The binder covered a largely helical surface of a PCI domain-containing protein from Pentapetalae, where a stretch of hydrophobic side chains lay between a polar patch and a loop. The starting design was a 63-residue minibinder that met this surface with two helices.

Target sequence: MEQMQSQAMEHFVIKTISSFSANVLASVLVEATSHRNLFIFSDFFSLSSLQQLKATENCVYLDMLQLFAYGTWSDYKNNAGRLPQLMPDQILKLKQLTVLTLASTYEVLPYDQLMQELDVTNVSELQDFLIDECMYSVQFAACRDLSPANLGSMIQTLSNW

Starting binder sequence: MSEEEARYERHEPLLQEALTAYGRYVKRMDALAAEGGPEYERRAEALLRAHQEHIAEIREELR

Computed backbone of the complex, before any changes:
Amino acid sequence: MEQMQSQAMEHFVIKTISSFSANVLASVLVEATSHRNLFIFSDFFSLSSLQQLKATENCVYLDMLQLFAYGTWSDYKNNAGRLPQLMPDQILKLKQLTVLTLASTYEVLPYDQLMQELDVTNVSELQDFLIDECMYSVQFAACRDLSPANLGSMIQTLSNW
Amino acid sequence: MSEEEARYERHEPLLQEALTAYGRYVKRMDALAAEGGPEYERRAEALLRAHQEHIAEIREELR
């Protein structure tokens, strides 16, 4: 569970560092943001390999990564014209992350708010999603990324390795 | 009441409990990380285990 996230993070950090073109790196980030065991993405921002994206048409993938680190499904909808088109597995991941953010933000999280935030109009659909995609896939043991203010020390540790 | 409607009514409080449990778990884990110290890994593991046990109980009741 947490071991699986750590293993996935190590895997994608190695792939990111090993990516020597912006197109390859973009593909790696798409894979990471759709990965079943990965829910923390802010560690990628400390990797100098991401600079390959800044001067290219692939710079939108930095915005995508920020979305998956800190954003919600609503943030994607409000900024879709500035972001890459998400694959179905990425949409699923972002909705899982949205549930985690909402659950950590609000002490009381009624179904109506969840349905509104997830664009779900059917209670049965919401419950199926929470059971199948959140209780099992997310395991509700994963922590979504901390605010950027708390992240600096953790990134510095990984960068020194 | 249909079987499906009864199932959803039974499941709603369980899923709400899971969401609340997750929020508390995150806040406790954040506090533990901010404190740090030599007991951090032991305390984080205990907190994770307790949370996983709570979620497992909820999953059993959802069956």

Each round mutated the best design so far, called the template, and was compared with it. All structures and outcomes here are predictions from models, untested by experiment.

## Round 1: Position 59

Isoleucine in place of Arg59, on the second helix, left predicted binding essentially unchanged. Both side chains lay against the target's Met135 and Tyr136, but only arginine hydrogen-bonded to the Met135 backbone. That bond may have been dispensable, or offset by a new one from binder Tyr22 to the backbone of target Arg144. The mutation was not kept.

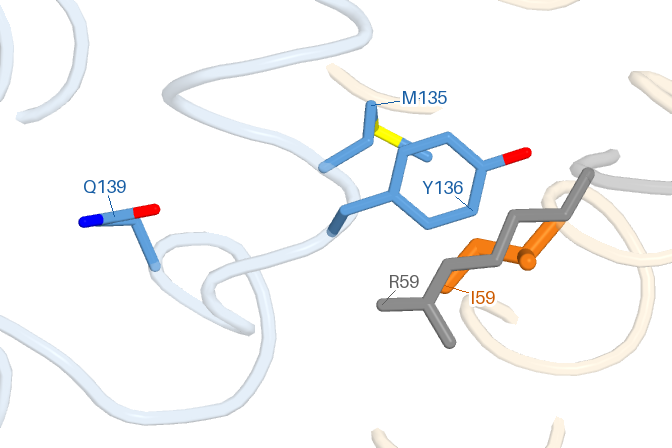
Isoleucine (orange) in place of Arg59 (gray), with target Met135, Tyr136 and Gln139 in blue. Here and below, any dashes link polar atoms that lie close in one sampled model; the text counts only contacts that most of the models share.

## Round 2: Positions 12, 15, 26 and 59

Glutamine in place of Glu12, arginine in place of Leu15, serine in place of Val26 and glutamate in place of Arg59 came out far behind in the prediction. The variant could not be placed reliably on the target. Leu15, on the first helix, had nestled against target Gln127, Leu130 and Ile131, so burying a charge there was a plausible cause, though not an isolated one.

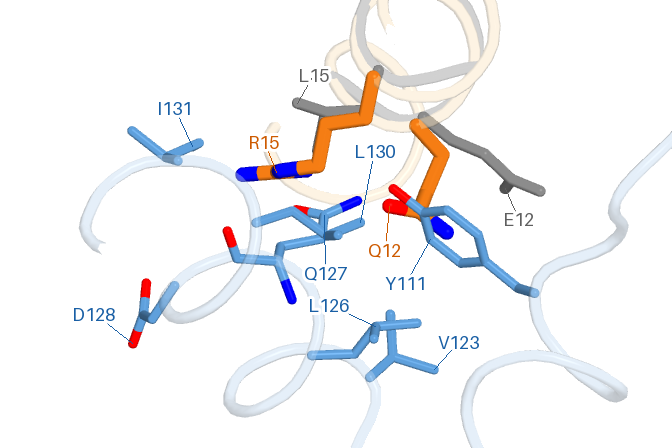
Arginine in place of Leu15 and glutamine in place of Glu12, overlaid on the template's pose near target Tyr111, Leu130 and Ile131.

## Round 3: Positions 22, 26, 58 and 59

Valine in place of Tyr22, phenylalanine in place of Val26, methionine in place of Ile58 and leucine in place of Arg59 were together expected to hurt. Tyr22 had spanned target Leu100, Ala103, Phe140 and Ala142, whereas valine reached only Ala103. Met58 lost isoleucine's contact with target Met135. Phe26 found additional target partners, including Leu100 and Leu146, but these apparently did not make up for the losses.

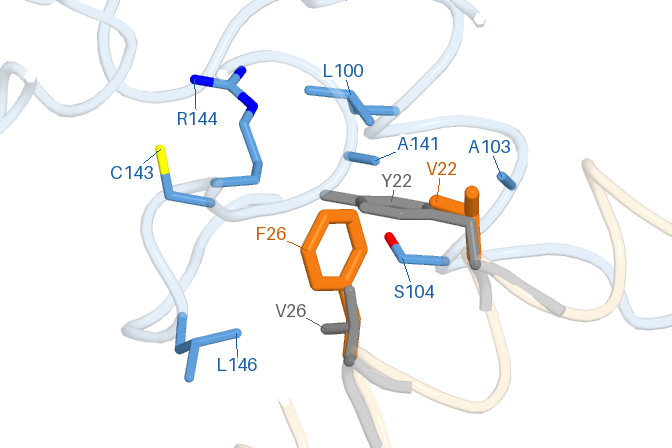
Valine in place of Tyr22 and phenylalanine in place of Val26, with target Leu100, Ala103, Ser104 and Leu146.

## Round 4: Positions 12, 15, 26 and 48

With aspartate in place of Glu12, tyrosine in place of Leu15, isoleucine in place of Val26 and methionine in place of Leu48, predicted binding was greatly reduced. No trustworthy arrangement of the complex emerged. Tyrosine may have been too bulky or polar for leucine's niche, although the other mutations could have contributed.

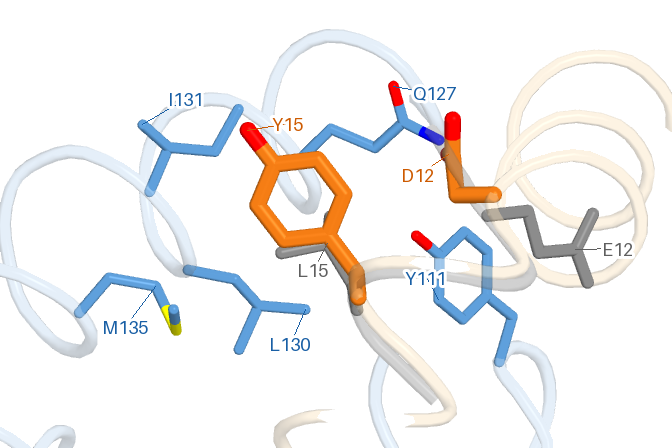
Tyrosine in place of Leu15 and aspartate in place of Glu12, overlaid on the template's pose near target Tyr111, Gln127 and Ile131.

## Round 5: Position 19

Proline in place of Leu19 was computed to be highly unfavorable. Leucine had rested on target Leu109 and Phe140, and the variant had no well-defined position on the target. Proline lacks the backbone amide hydrogen that a helix relies on, so it probably distorted the first helix as well as removing hydrophobic contact.

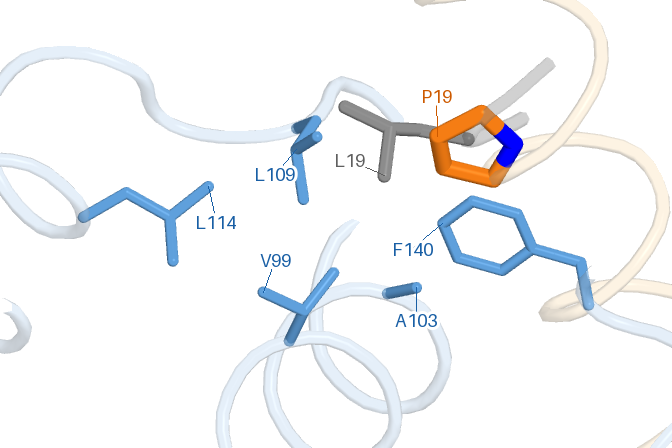
Proline in place of Leu19, with target Leu109, Leu114 and Phe140.

## Round 6: Position 15

Lysine in place of Leu15 sharply reduced predicted binding. The binder's placement again became uncertain, and this time position 15 alone was responsible. A charged group is costly to strip of water, and target Leu130 and Ile131 likely offered it nothing in return.

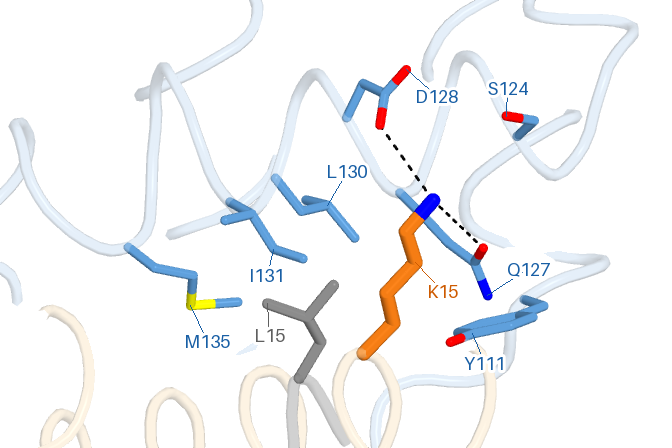
Lysine in place of Leu15, with target Gln127, Leu130 and Ile131.

## Round 7: Positions 12, 16, 26 and 52

Tyrosine in place of Glu12, valine in place of Gln16, serine in place of Val26 and alanine in place of Gln52 came out level with the template in the prediction. Tyr12 still met target Tyr111, and Ser26 still met target Ser104. Gln16's hydrogen bond to the target's Leu109 backbone disappeared, as did Gln52's contact with target Met1. These positions seemed tolerant, at least in combination, and the starting design remained the template.

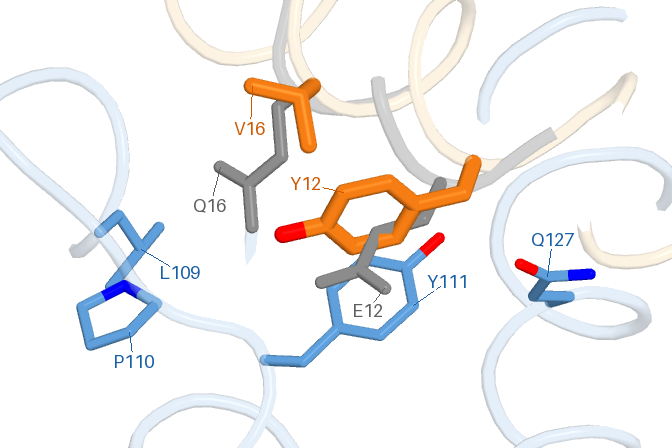
Tyrosine in place of Glu12 and valine in place of Gln16, with target Leu109 and Tyr111.

## Round 8: Positions 8, 11, 18 and 59

Arginine in place of both Tyr8 and His11, phenylalanine in place of Ala18 and leucine in place of Arg59 improved predicted binding. His11 had only grazed the target, but Arg11 lay along its Gln127 and Ile131 and formed a salt bridge with its Asp128. Arg8 extended to target Val123 and Ser124, and binder Glu4 gained a hydrogen bond to that serine. Phe18 reached target Cys134 and Val138, while Leu59 stayed on target Met135.

The gains apparently outweighed the loss of hydrogen bonds from binder positions 22, 51 and 59 to the target's backbone. No single mutation could be credited, and all four entered the template.

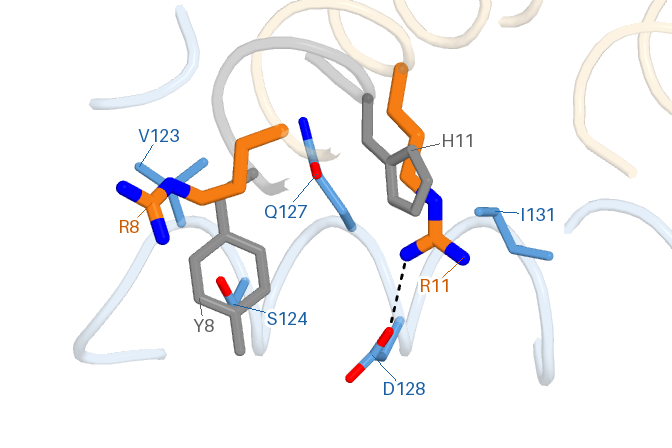
Arginine in place of both Tyr8 and His11, with target Ser124, Gln127, Asp128 and Ile131.

## Round 9: Position 8

Asparagine in place of the new Arg8 came out ahead in the prediction. It preserved the contacts with target Val123 and Gln127 and hydrogen-bonded to target Ser124, while binder Leu48 gained contact with target Ala141. A short, neutral side chain may have settled against this polar patch at less cost than a long, flexible one. Asn8 was carried forward.

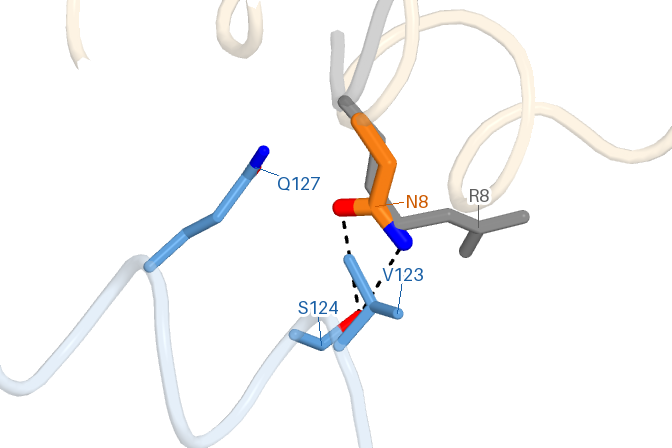
Asparagine in place of Arg8, with target Val123, Ser124 and Gln127.

## Round 10: Positions 18, 22, 26 and 59

Leucine in place of Phe18, glutamate in place of Tyr22 and tryptophan in place of both Val26 and Leu59 were expected to hurt badly. Tyr22 had covered target Leu100 and Phe140 in this template, but glutamate merely brushed target Val138. Leu18 retained only target Met135, and both tryptophans switched to different partners. A charge facing hydrophobic surface was a likely liability, though its share could not be separated.

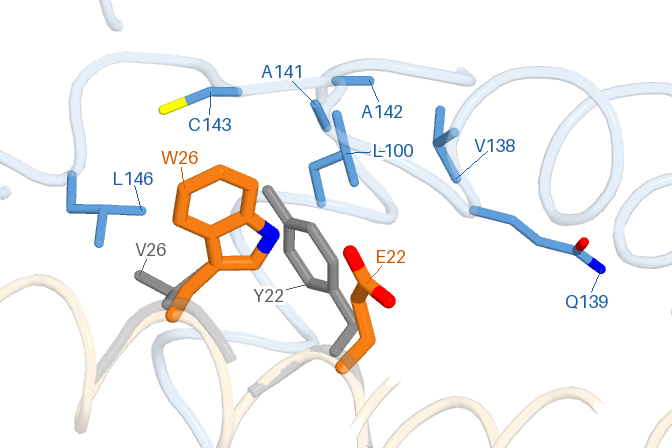
Glutamate in place of Tyr22 and tryptophan in place of Val26, with target Leu100, Val138, Ala142 and Cys143.

## Round 11: Positions 8, 48, 54 and 59

The combination of arginine in place of Asn8, glutamate in place of Leu48, phenylalanine in place of His54 and isoleucine in place of Leu59 was computed to be strongly unfavorable. Glu48 gave up contact with target Ala141 and sat near target Glu2, suggesting charge repulsion. Ile59 lost target Tyr136, and position 54 made no lasting contact either way. Arg8 reversed an earlier gain yet hydrogen-bonded to target Ser124 here, so that bond alone did not seem to explain asparagine's advantage.

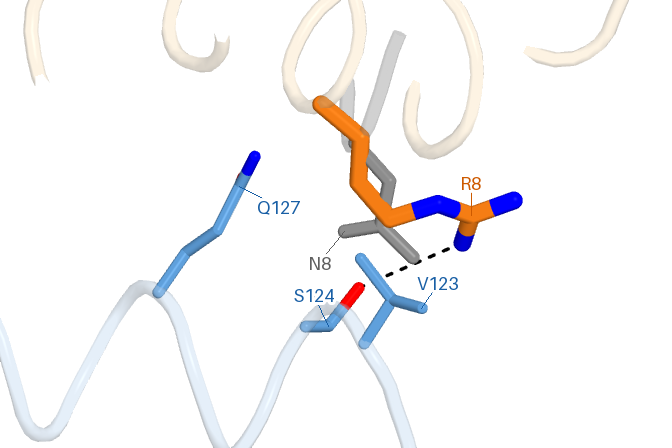
Arginine in place of Asn8, with target Val123, Ser124 and Gln127.

## Round 12: Position 49

Glutamate in place of Arg49 made no real difference to predicted binding. Neither side chain consistently touched the target from this spot on the second helix, which probably explained why reversing the charge was tolerated. The template kept arginine.

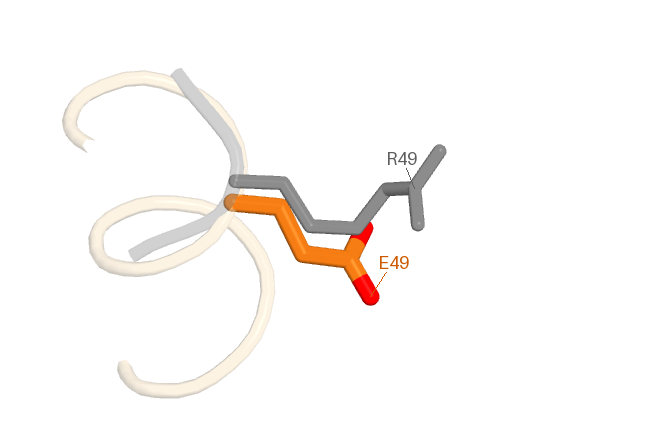
Glutamate in place of Arg49, with no target residue close enough to be drawn.

## Round 13: Position 11

Predicted binding was reduced by methionine in place of Arg11. Methionine still touched target Ile131, but lost the contact with Gln127 and the salt bridge to Asp128. Because methionine is also long and flexible, the comparison suggested that arginine's charged tip mattered.

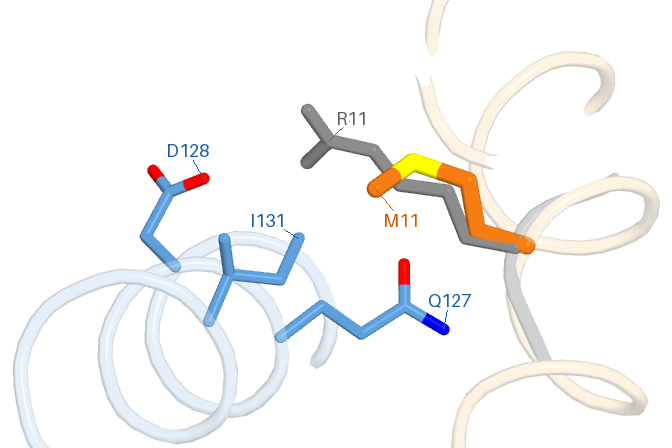
Methionine in place of Arg11, with target Gln127, Asp128 and Ile131.

## Round 14: Position 18

Isoleucine in place of Phe18 was computed to be roughly neutral and was not adopted. Of the ring's target partners, Cys134, Met135 and Phe140, it retained only Met135. Contacts elsewhere were both lost and gained, and additions such as a hydrogen bond from binder His51 to the target's Val138 backbone may have compensated.

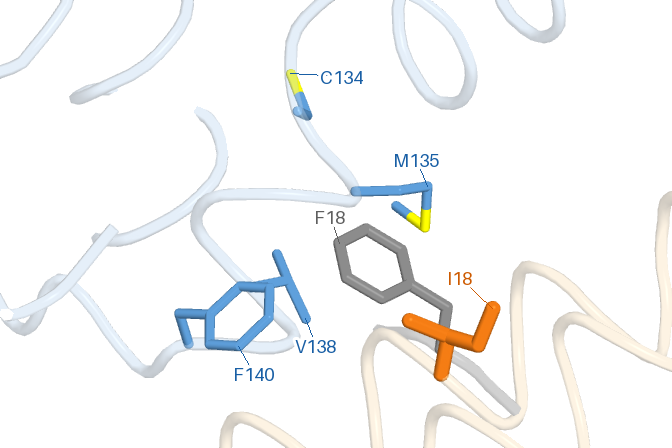
Isoleucine in place of Phe18, with target Cys134, Met135 and Phe140.

## Round 15: Position 18 again

Tryptophan in place of Phe18 was expected neither to help nor to hurt. The larger ring kept target Cys134 and Met135 and exchanged Phe140 for Val99 and Leu130. The site appeared to accept hydrophobic side chains of several sizes without rewarding extra bulk, and Phe18 stayed.

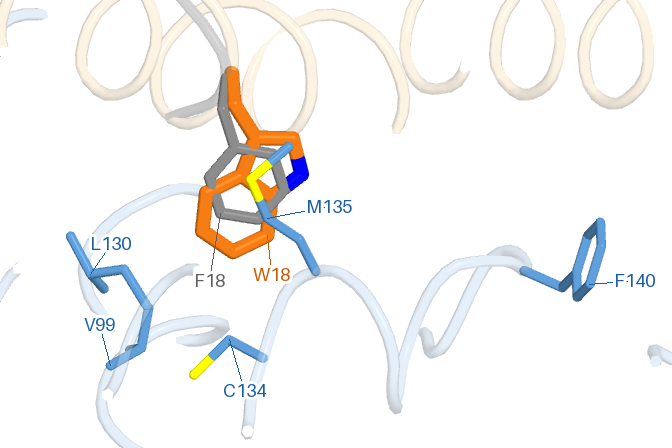
Tryptophan in place of Phe18, with target Val99, Leu130, Cys134 and Met135.

## Round 16: Positions 4, 11, 15 and 22

Threonine in place of Glu4, methionine in place of Arg11, valine in place of Leu15 and phenylalanine in place of Tyr22 fell far behind in the prediction. Thr4 lost the hydrogen bond to target Ser124. Met11, already unfavorable alone, lost the salt bridge to target Asp128, although binder Arg7 formed one instead. Val15 no longer reached target Gln127. Since Phe22 kept target Leu100 and Phe140 and added Ala103, the damage more likely arose around the polar patch.

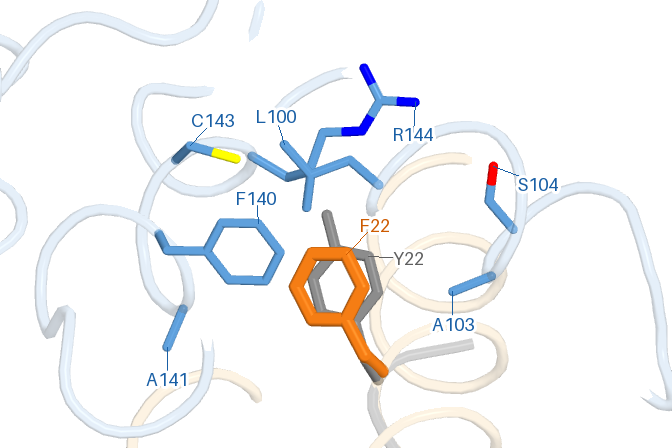
Phenylalanine in place of Tyr22, with target Leu100, Ala103 and Phe140.

## Round 17: Position 22

Leucine in place of Tyr22 was computed to be favorable, and it joined the template. It held on to target Leu100 and Phe140 and added Ala103. Nearby, binder Leu19, Val26 and Lys27 gained contact with target Leu114, Leu146 and Ser104, respectively. Leucine perhaps let the helix sit more snugly than tyrosine had, while offering more reach than valine.

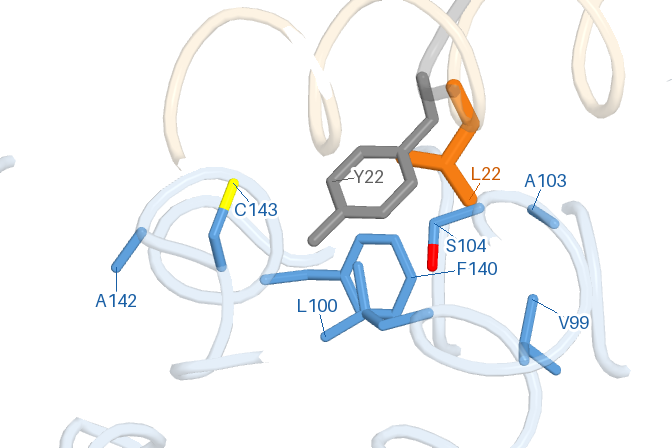
Leucine in place of Tyr22, with target Leu100, Ala103 and Phe140.

## Round 18: Positions 18, 19, 27 and 62

Isoleucine in place of Phe18, alanine in place of Leu19, glutamine in place of Lys27 and aspartate in place of Leu62 greatly reduced predicted binding. Ala19 scarcely reached leucine's target partners, Leu114 and Leu130, and Asp62 lost contact with target Ile131 and Met135. The binder shifted, and although Gln27 found hydrogen bonds to the target's backbone, Glu4 and Asn8 lost theirs to the polar patch. As Ile18 had been tolerated alone, the lost hydrophobic contacts at 19 and 62 were the likelier causes.

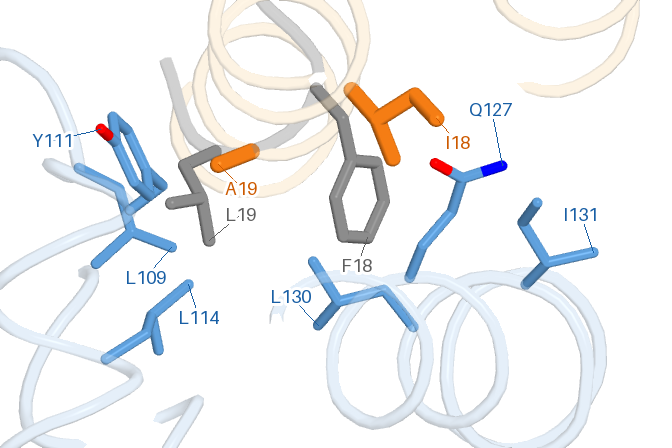
Isoleucine in place of Phe18 and alanine in place of Leu19, with the template overlaid on the new pose near target Leu114, Leu130 and Ile131.

## What the predictions favored

The best design was the template from round 17, which came out far ahead of the start in the prediction. It carried asparagine in place of Tyr8, arginine in place of His11, phenylalanine in place of Ala18 and leucine in place of both Tyr22 and Arg59. Its interface was modelled with confidence.

Final binder sequence: MSEEEARNERREPLLQEFLTALGRYVKRMDALAAEGGPEYERRAEALLRAHQEHIAEILEELR

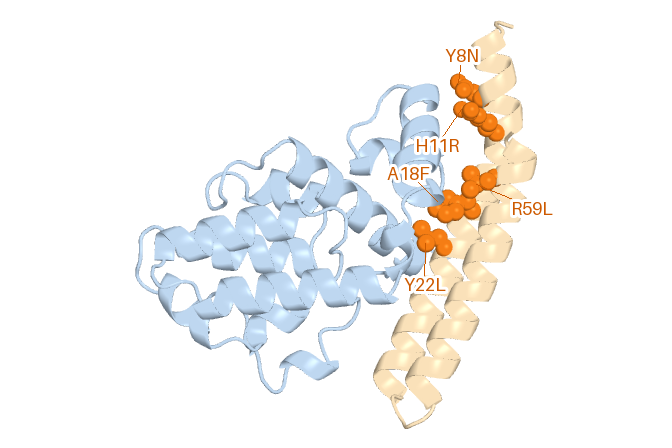
The final complex, with the target pale blue, the binder pale orange and the side chains that differ from the start as orange spheres.

The predictions favored a first helix that matched the target's chemistry along its length. At the polar patch, this meant Glu4 and a compact Asn8 hydrogen-bonding to target Ser124, and a positive Arg11 paired with target Asp128. Farther along, it meant leucines: Leu15 on target Leu130 and Ile131, Leu19 on target Leu114 and Leu130, and Leu22 on target Leu100, Ala103 and Phe140. Position 18 accepted phenylalanine, isoleucine or tryptophan against target Met135, which the second helix also covered with its hydrophobic Ile55, Ile58, Leu59 and Leu62. Binder positions 12, 16, 26, 49 and 52 appeared more forgiving.

The clearest things to avoid, according to the single mutations, were lysine at 15, proline at 19 and loss of the charge at 11. With less certainty, the combined mutations also argued against other replacements for Leu15, small side chains at 19 or 22, and acidic ones at 22, 48 or 62.